# Reading a Nanobody Interface, One Mutation at a Time

Target, 2-amino-4-hydroxy-6-hydroxymethyldihydropteridine pyrophosphokinase (Pseudomonadota): MSPPQSGYLLGIGSNINPVKNIGSIISLLLDHYPQLTLSRVLKIPPIGMNSQHDFLNVVVFIETNSSEADLKMICNAIEVQLGRDRNDPDRKHKDRPADLDILTKAQFPDDLDRPTNSITDEYFLYPLLEEIAAFLSGNSFSLTQTGVEITSDSLTFGQTATTINRDTGSSNKRII

Starting nanobody, numbered sequentially along the chain: EVQLVESGGGLVQAGGSLRLSCVASGITFSLQIAAWYRQPPGNERDWVATISPRTAEYADSVKGRFTVSRDNAKNTLYLQMNSLEPEDTATYYCWDMDAAIWGQGTLVTVSS

Here is the predicted structure of the unmutated complex.
Amino acid sequence: MSPPQSGYLLGIGSNINPVKNIGSIISLLLDHYPQLTLSRVLKIPPIGMNSQHDFLNVVVFIETNSSEADLKMICNAIEVQLGRDRNDPDRKHKDRPADLDILTKAQFPDDLDRPTNSITDEYFLYPLLEEIAAFLSGNSFSLTQTGVEITSDSLTFGQTATTINRDTGSSNKRII
Amino acid sequence: EVQLVESGGGLVQAGGSLRLSCVASGITFSLQIAAWYRQPPGNERDWVATISPRTAEYADSVKGRFTVSRDNAKNTLYLQMNSLEPEDTATYYCWDMDAAIWGQGTLVTVSS
Repeated sequence: MSPPQSGYLLGIGSNINPVKNIGSIISLLLDHYPQLTLSRVLKIPPIGMNSQHDFLNVVVFIETNSSEADLKMICNAIEVQLGRDRNDPDRKHKDRPADLDILTKAQFPDDLDRPTNSITDEYFLYPLLEEIAAFLSGNSFSLTQTGVEITSDSLTFGQTATTINRDTGSSNKRII
Repeated sequence: EVQLVESGGGLVQAGGSLRLSCVASGITFSLQIAAWYRQPPGNERDWVATISPRTAEYADSVKGRFTVSRDNAKNTLYLQMNSLEPEDTATYYCWDMDAAIWGQGTLVTVSS
């Protein structure tokens, strides 16, 4: 087992062209961070909003020494690039092409047993948080729903938890 | 075969109560997340309530009137609906996150 990994857990969602937009979000994050660990991608009916479009949701761990403020700037820039609505208050109840939320700073395996409700109130992320914590700690995890396959560039992910590395000096990305 | 079967719907007068049940067969109900949704006649499906291992959440329109609960021994999800209003008229569906499946629905009609 490798040394402890410190970084941030992100909740990522989309209900507009979500297969394409989740793929785009991951590719854009890899432009800034050379390694991402991902949960599977789950399809979840809308909760607490006026929408008829199901979400795709994924949890991402980014191992980094970057500040939360720097990460937040990058997350906001990705949301803008993928077509976030302007700051219209009525539009917050509308569909979203990209929704990136920094959930918490975390360290693995130390945070393996951290209660998910201490990380977020978004309970639809709880299975994904448990999966990524188990994956990062070398533990088993099971969930009956198979993840949604996402293909973007040469990158394929979403069916299971995985670690993705940016290939230095090329546009190709690898799954470990 | 994995199924969720809702029951307990019917005709009830405004101000009345109903208890809906959702029984899973072919699986044990998810240990993590299950939910109730409803579809009013001629309208889209709306979220009603979600239960997770440690908490329950409710749509604003049903807070204080509806309670979601689970009985693991009976493999059953419940929705207790009190102080029913005509606006609660809908087909009610349960959903299980782990299996990603829906039930067939049970109709609730609230007369004024």

Every structure here is a computed model, and every verdict on binding is a prediction drawn from how that modelled interface scores, not a measurement.

## Round 1: A100->M

Q: A100 sits in CDR3. Does A100->M weaken the interaction between the binder and the target?

A: Yes, the interaction is predicted to weaken, so the best design so far keeps A100. The alanine rests against the target's Q145. With methionine, the model cannot place the side chain dependably. A likely reason is size: the longer chain may not fit where a methyl group did.

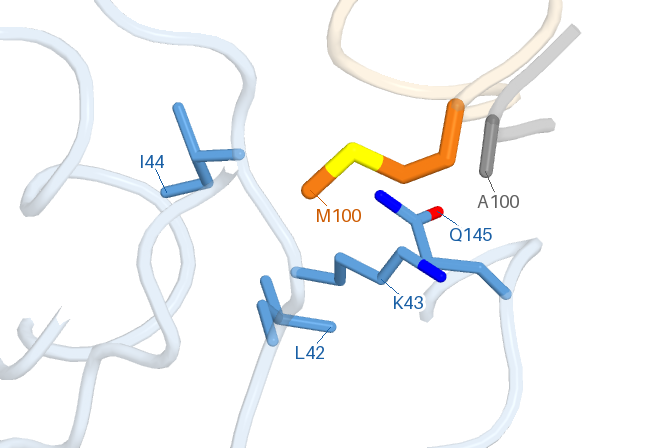
Close-up of A100->M near target residues L42, K43, I44 and Q145, with the old side chain gray, the new one orange and the target's residues blue. The close-ups each come from a single predicted structure, whose polar contacts are dashed; the description keeps to bonds found in a majority of the models.

## Round 2: T55->K with D98->Y

Q: T55 is in CDR2 and D98 in CDR3. Up, down, or flat: binding after T55->K plus D98->Y?

A: Up, by prediction, and both mutations are carried forward. Residue 55 has no lasting contact with the target before or after. D98 touches L143 and T144, hydrogen-bonds to T144 and pairs backbone to backbone with Q145. Y98 instead lies against P127, E130 and L143 and hydrogen-bonds to E130. Nearby, the binder's M97 loses its contact with I44 and its backbone hydrogen bond to Q145. Tyrosine probably suits this patch because it offers both an aromatic surface and a polar hydroxyl, though the pair was tested together and the gain cannot be assigned to either.

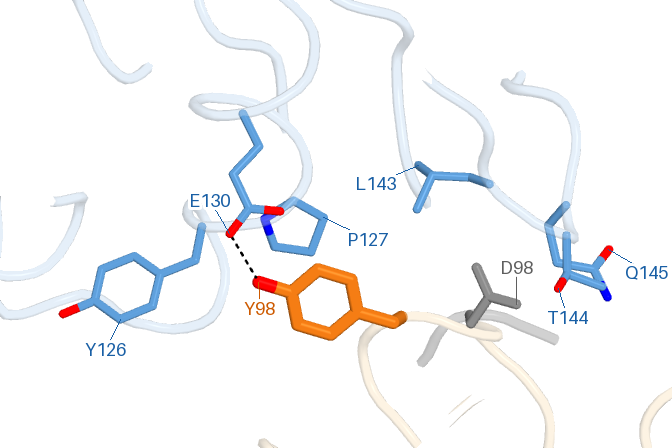
Close-up of D98->Y near target residues Y126, P127, E130, L143, T144 and Q145.

## Round 3: I101->L

Q: I101 lies late in CDR3. Briefly: I101->L and binding?

A: No effect is predicted, and the best design so far keeps I101. The isoleucine only grazes the target's Q145, and the leucine has no lasting contact. The swap presumably matters little because both side chains are apolar and similar in size, and there was hardly any contact to lose.

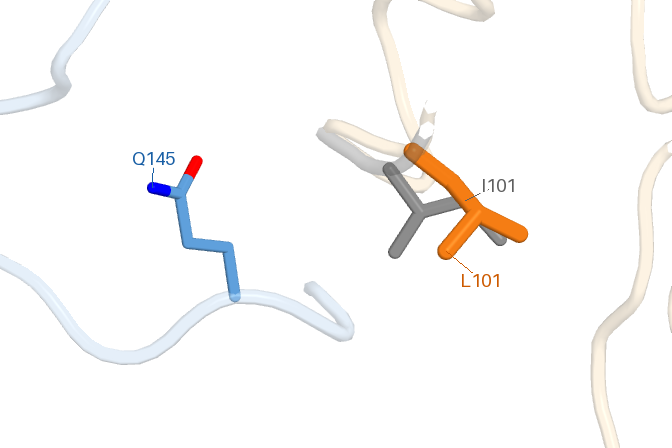
Close-up of I101->L near target residue Q145.

## Round 4: W95->V with A99->L

Q: Both residues are in CDR3. Tighter or looser binding after W95->V plus A99->L?

A: Looser, by a large predicted margin, so W95 and A99 stay. W95 covers the target's I44 and P45, while A99 lightly touches T144 and Q145. Neither replacement gets a dependable placement in the model. Valine is much smaller than tryptophan and not aromatic, so lost apolar surface may be part of the problem, but the two mutations were not separated.

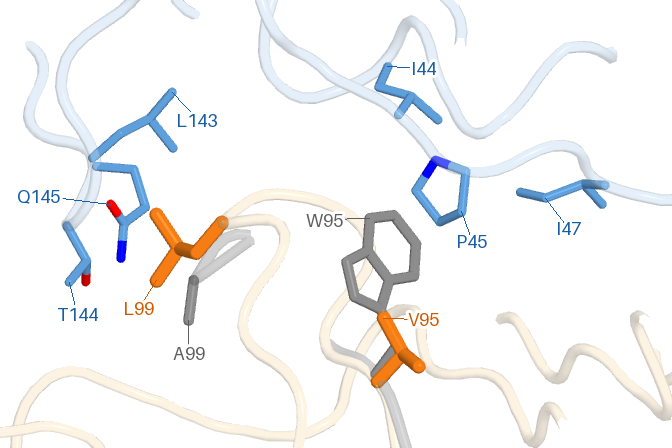
W95->V and A99->L, with the variant laid onto the earlier design's pose, near target residues I44, P45, I47, L143, T144 and Q145.

## Round 5: I33->P

Q: I33 is in CDR1. Does I33->P impair binding of this binder to the target?

A: Yes, binding is predicted to be impaired, and I33 stays. The isoleucine sits against two target tyrosines, Y123 and Y126; the proline keeps only Y123. The binder's D46 gains a hydrogen bond to the target's Q52, which evidently does not make up the difference. Proline's more compact side chain probably offers less apolar surface to the tyrosines.

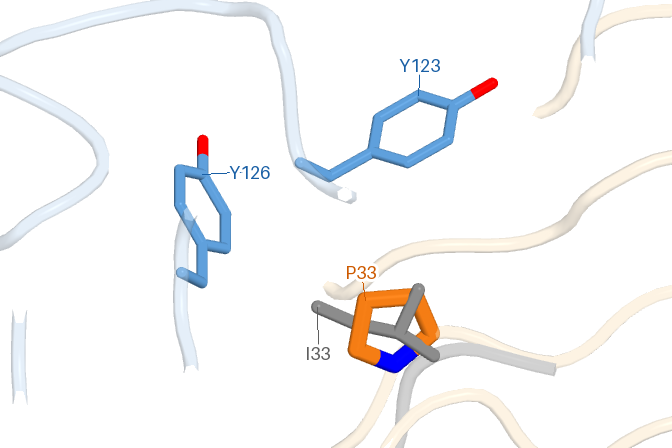
Close-up of I33->P near target residues Y123 and Y126.

## Round 6: S52->A

Q: S52 is in CDR2. Does the S52->A variant enhance binding of the binder to the target?

A: Yes, it is predicted to enhance binding, and A52 is carried forward. Serine makes only marginal contact with the target's Y123, whereas alanine settles firmly against it. Removing a polar hydroxyl plausibly leaves a better surface for an aromatic neighbor.

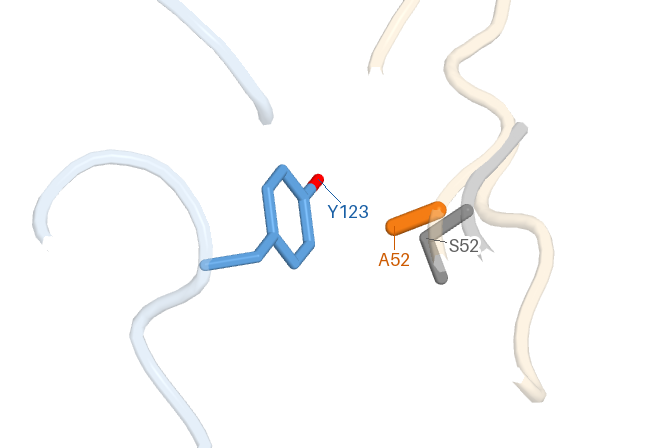
Close-up of S52->A near target residue Y123.

## Round 7: M97->I with A99->R

Q: Both residues are in CDR3. Does M97->I plus A99->R weaken the interaction between the binder and the target?

A: Yes, a weaker interaction is predicted, so M97 and A99 stay. I97 still touches F124 and P127, as M97 did, and R99 makes a fuller contact with T144 than alanine had. The listed contacts therefore do not explain the loss, and the pair leaves open which mutation is responsible.

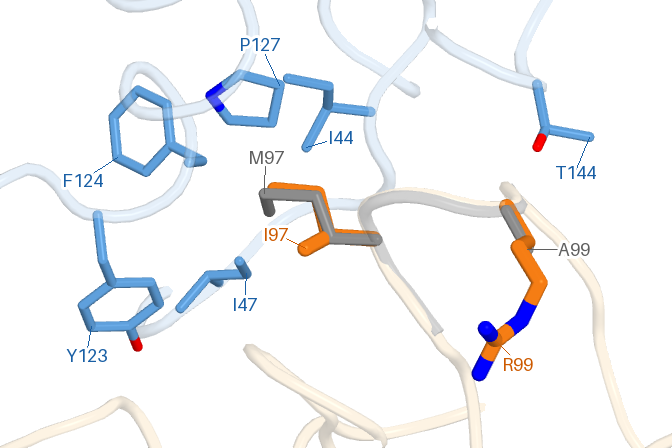
Close-up of M97->I and A99->R near target residues I44, I47, Y123, F124, P127 and T144.

## Round 8: M97->K

Q: Up, down, or flat: binding after M97->K, in CDR3?

A: Down, and the predicted drop is large; M97 stays. Methionine lies against the target's F124 and P127, but the model finds no reliable position for lysine. The likely trouble is charge: lysine's positive end is a poor match for an apolar surface.

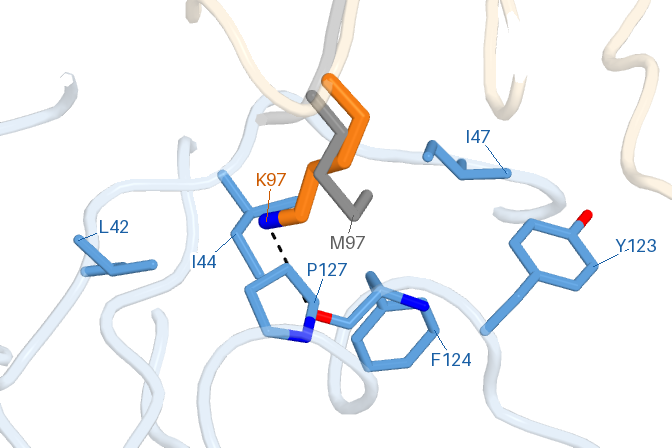
Close-up of M97->K near target residues L42, I44, I47, Y123, F124 and P127.

## Round 9: A100->G

Q: Back to CDR3 position 100. Briefly: A100->G and binding?

A: It is predicted to improve binding, and G100 is carried forward. Alanine's contact with the target's Q145 shrinks to a light touch, so the contacts alone do not account for the gain. Together with the methionine result, it suggests that this spot simply favors very little bulk.

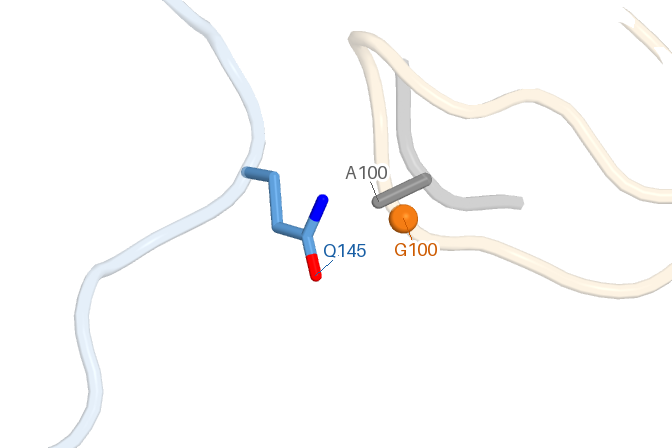
Close-up of A100->G near target residue Q145.

## Round 10: K55->N

Q: K55, in CDR2, now rests against the target's Y123. Tighter or looser binding after K55->N?

A: Neither, really, by prediction; the best design so far keeps K55. The shorter asparagine only skims Y123. Since the reduced contact costs nothing noticeable, lysine's contact there probably contributes little.

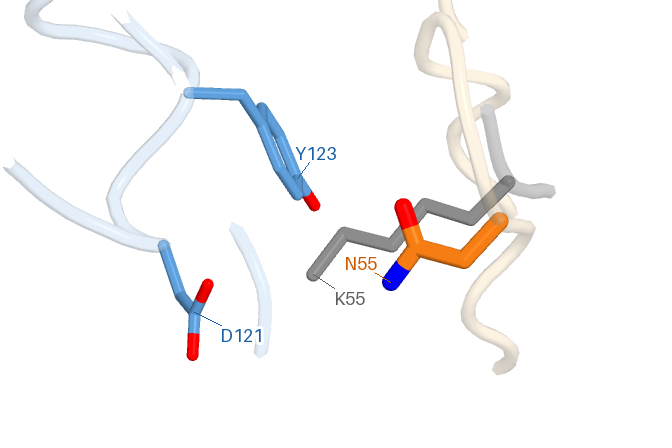
Close-up of K55->N near target residues D121 and Y123.

## Round 11: S30->G with M97->L

Q: S30 is in CDR1 and M97 in CDR3. Does S30->G plus M97->L impair binding of this binder to the target?

A: No, it is predicted to improve binding, and both mutations are carried forward. Residue 30 has no lasting target contact either way. L97 keeps methionine's contacts with F124 and P127, and adds I44 and a backbone hydrogen bond to Q145. An apolar leucine plausibly suits these apolar neighbors, but the joint test does not prove that it earns the whole gain.

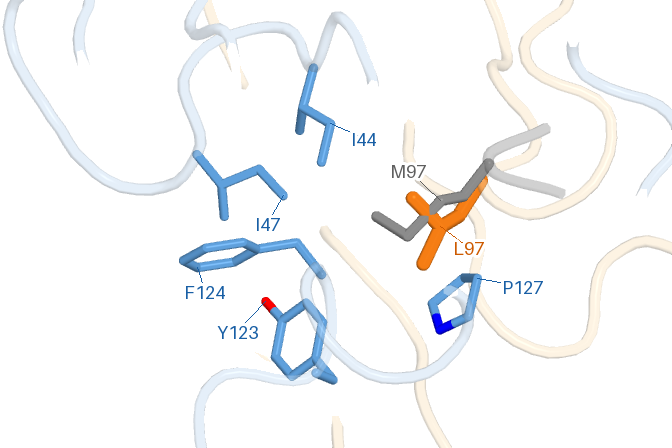
Close-up of M97->L near target residues I44, I47, Y123, F124 and P127.

## Round 12: Y98->P

Q: Does the Y98->P variant, in CDR3, enhance binding of the binder to the target?

A: No, it is predicted to reduce binding, and Y98 stays. Tyrosine's contacts with P127, E130 and L143 disappear, along with its hydrogen bond to E130. P98 pairs backbone to backbone with Q145, the binder's R45 gains a backbone hydrogen bond to Q52, and A99 now rests on T144. These gains seem not to replace what the aromatic, polar side chain supplied.

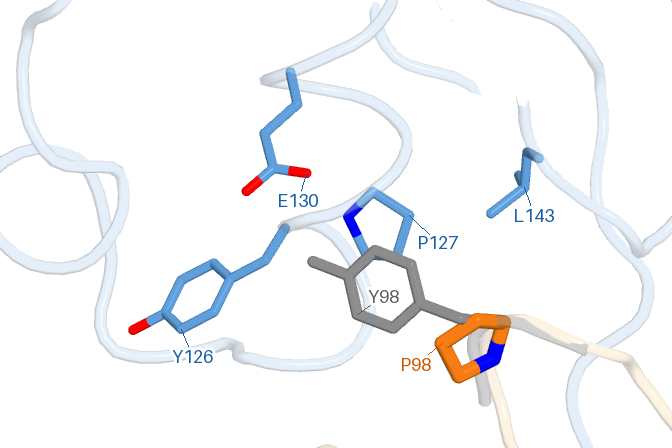
Close-up of Y98->P near target residues Y126, P127, E130 and L143.

## Round 13: K55->H with Y98->H

Q: Does K55->H, in CDR2, plus Y98->H, in CDR3, weaken the interaction between the binder and the target?

A: Yes, the interaction is predicted to weaken, so K55 and Y98 stay. H55 still sits against Y123. H98 keeps L143 but gives up P127 and E130, turning to T144 for a hydrogen bond and to Q145 for backbone pairing, while A99 also meets T144. Histidine's smaller side chain may not serve the P127 and E130 side as tyrosine does, though the pair was not split.

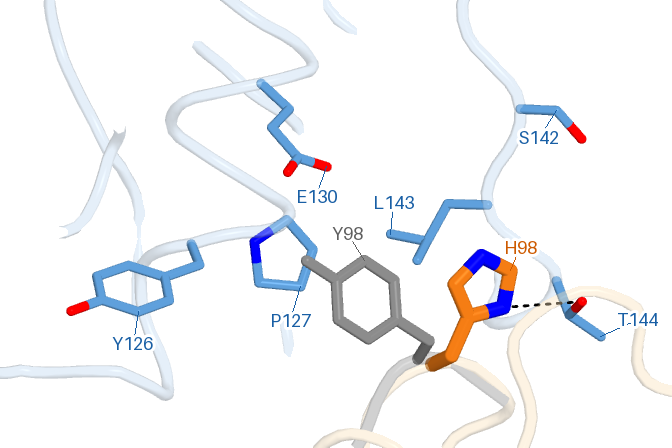
Close-up of Y98->H near target residues Y126, P127, E130, S142, L143 and T144.

## Round 14: Y98->F with G100->F

Q: Both residues are in CDR3. Up, down, or flat: binding after Y98->F plus G100->F?

A: Down, with a large predicted loss; Y98 and G100 stay. F98 still covers P127 and E130 and adds Y126, but loses L143 and the hydrogen bond to E130, which phenylalanine has no hydroxyl to make. F100 reaches L42, I44 and Q145, and A99 gains a backbone hydrogen bond to T144. Meanwhile L97 loses I44 and its backbone hydrogen bond to Q145. The two mutations' shares of the damage are unknown.

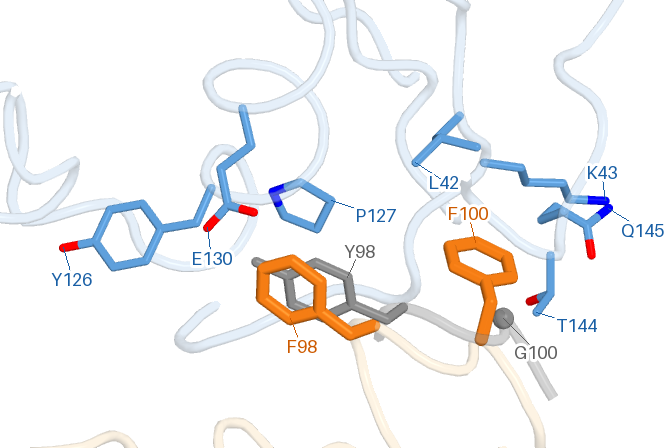
Close-up of Y98->F and G100->F near target residues L42, K43, Y126, P127, E130, T144 and Q145.

## Round 15: T50->W with W95->I

Q: T50 is in CDR2 and W95 in CDR3. Briefly: T50->W plus W95->I and binding?

A: Binding is predicted to be badly impaired, and T50 and W95 stay. T50 rests against Y123, and W95 covers I44 and P45; neither replacement is placed dependably. One change adds much bulk and the other removes an aromatic surface, so either could plausibly contribute.

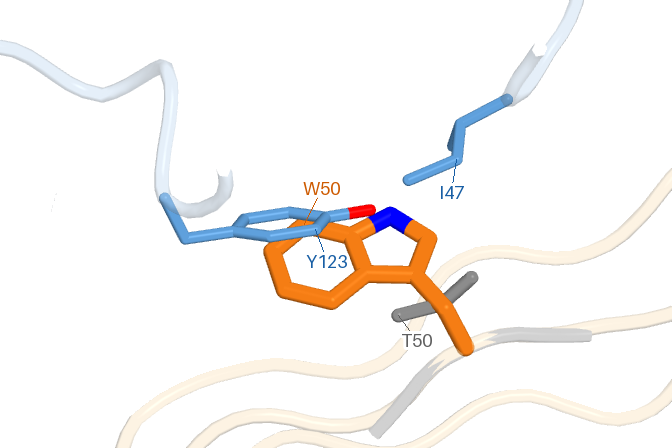
T50->W, with the variant laid onto the earlier design's pose, near target residues I47 and Y123.

## Round 16: G100->R

Q: Tighter or looser binding after G100->R, in CDR3?

A: Looser, by prediction, and G100 stays. Arginine actually gains contacts: it touches L42 and Q145, and hydrogen-bonds to the backbone of Q145 and T146, while its own backbone and that of A99 bond to Q145. But L97 loses I44 and its backbone hydrogen bond to Q145, and R100 comes close to the target's R40, where like charges probably repel.

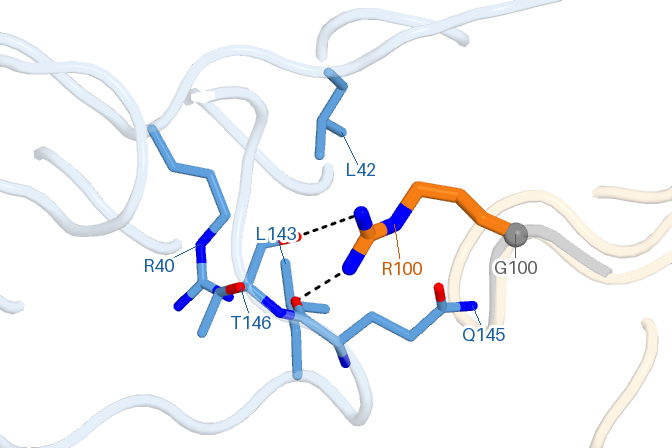
Close-up of G100->R near target residues R40, L42, L143, Q145 and T146.

## The design that remains

The best design overall carries S30->G, S52->A, T55->K, M97->L, D98->Y and A100->G, and is predicted to bind far better than the start.

Final nanobody: EVQLVESGGGLVQAGGSLRLSCVASGITFGLQIAAWYRQPPGNERDWVATIAPRKAEYADSVKGRFTVSRDNAKNTLYLQMNSLEPEDTATYYCWDLYAGIWGQGTLVTVSS

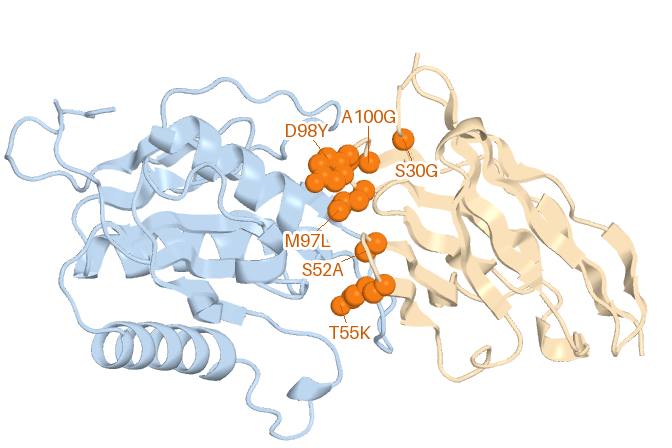
The whole final complex, with the target pale blue, the binder pale orange, and the side chains that differ from the start shown as orange spheres.

## What this target wants from a binder

The predictions favor a CDR3 with a distinct job at each position. Position 97 wants an apolar side chain against I44, F124 and P127: leucine did well, though alongside S30->G, and lysine alone did very badly. Apolar character may not suffice, since isoleucine fared worse in a pair. Position 98 favors tyrosine, which meets P127, E130 and L143; proline alone was worse, and histidine and phenylalanine were worse in pairs. Position 100 favors glycine, and every bulkier replacement lost ground, even those that gained contacts. W95 appears valuable over I44 and P45, but both of its replacements were tested with a partner.

Around the target's Y123, the predictions favor isoleucine at 33 over proline, and alanine at 52 over serine. Position 55 looks tolerant, as does 101 at the edge of CDR3. Framework residues Y37, E44, W47 and W102 also line the modelled interface, but were never varied.

What to avoid, then, is charge against the apolar patch, bulk at position 100, and the assumption that more contacts must mean better predicted binding.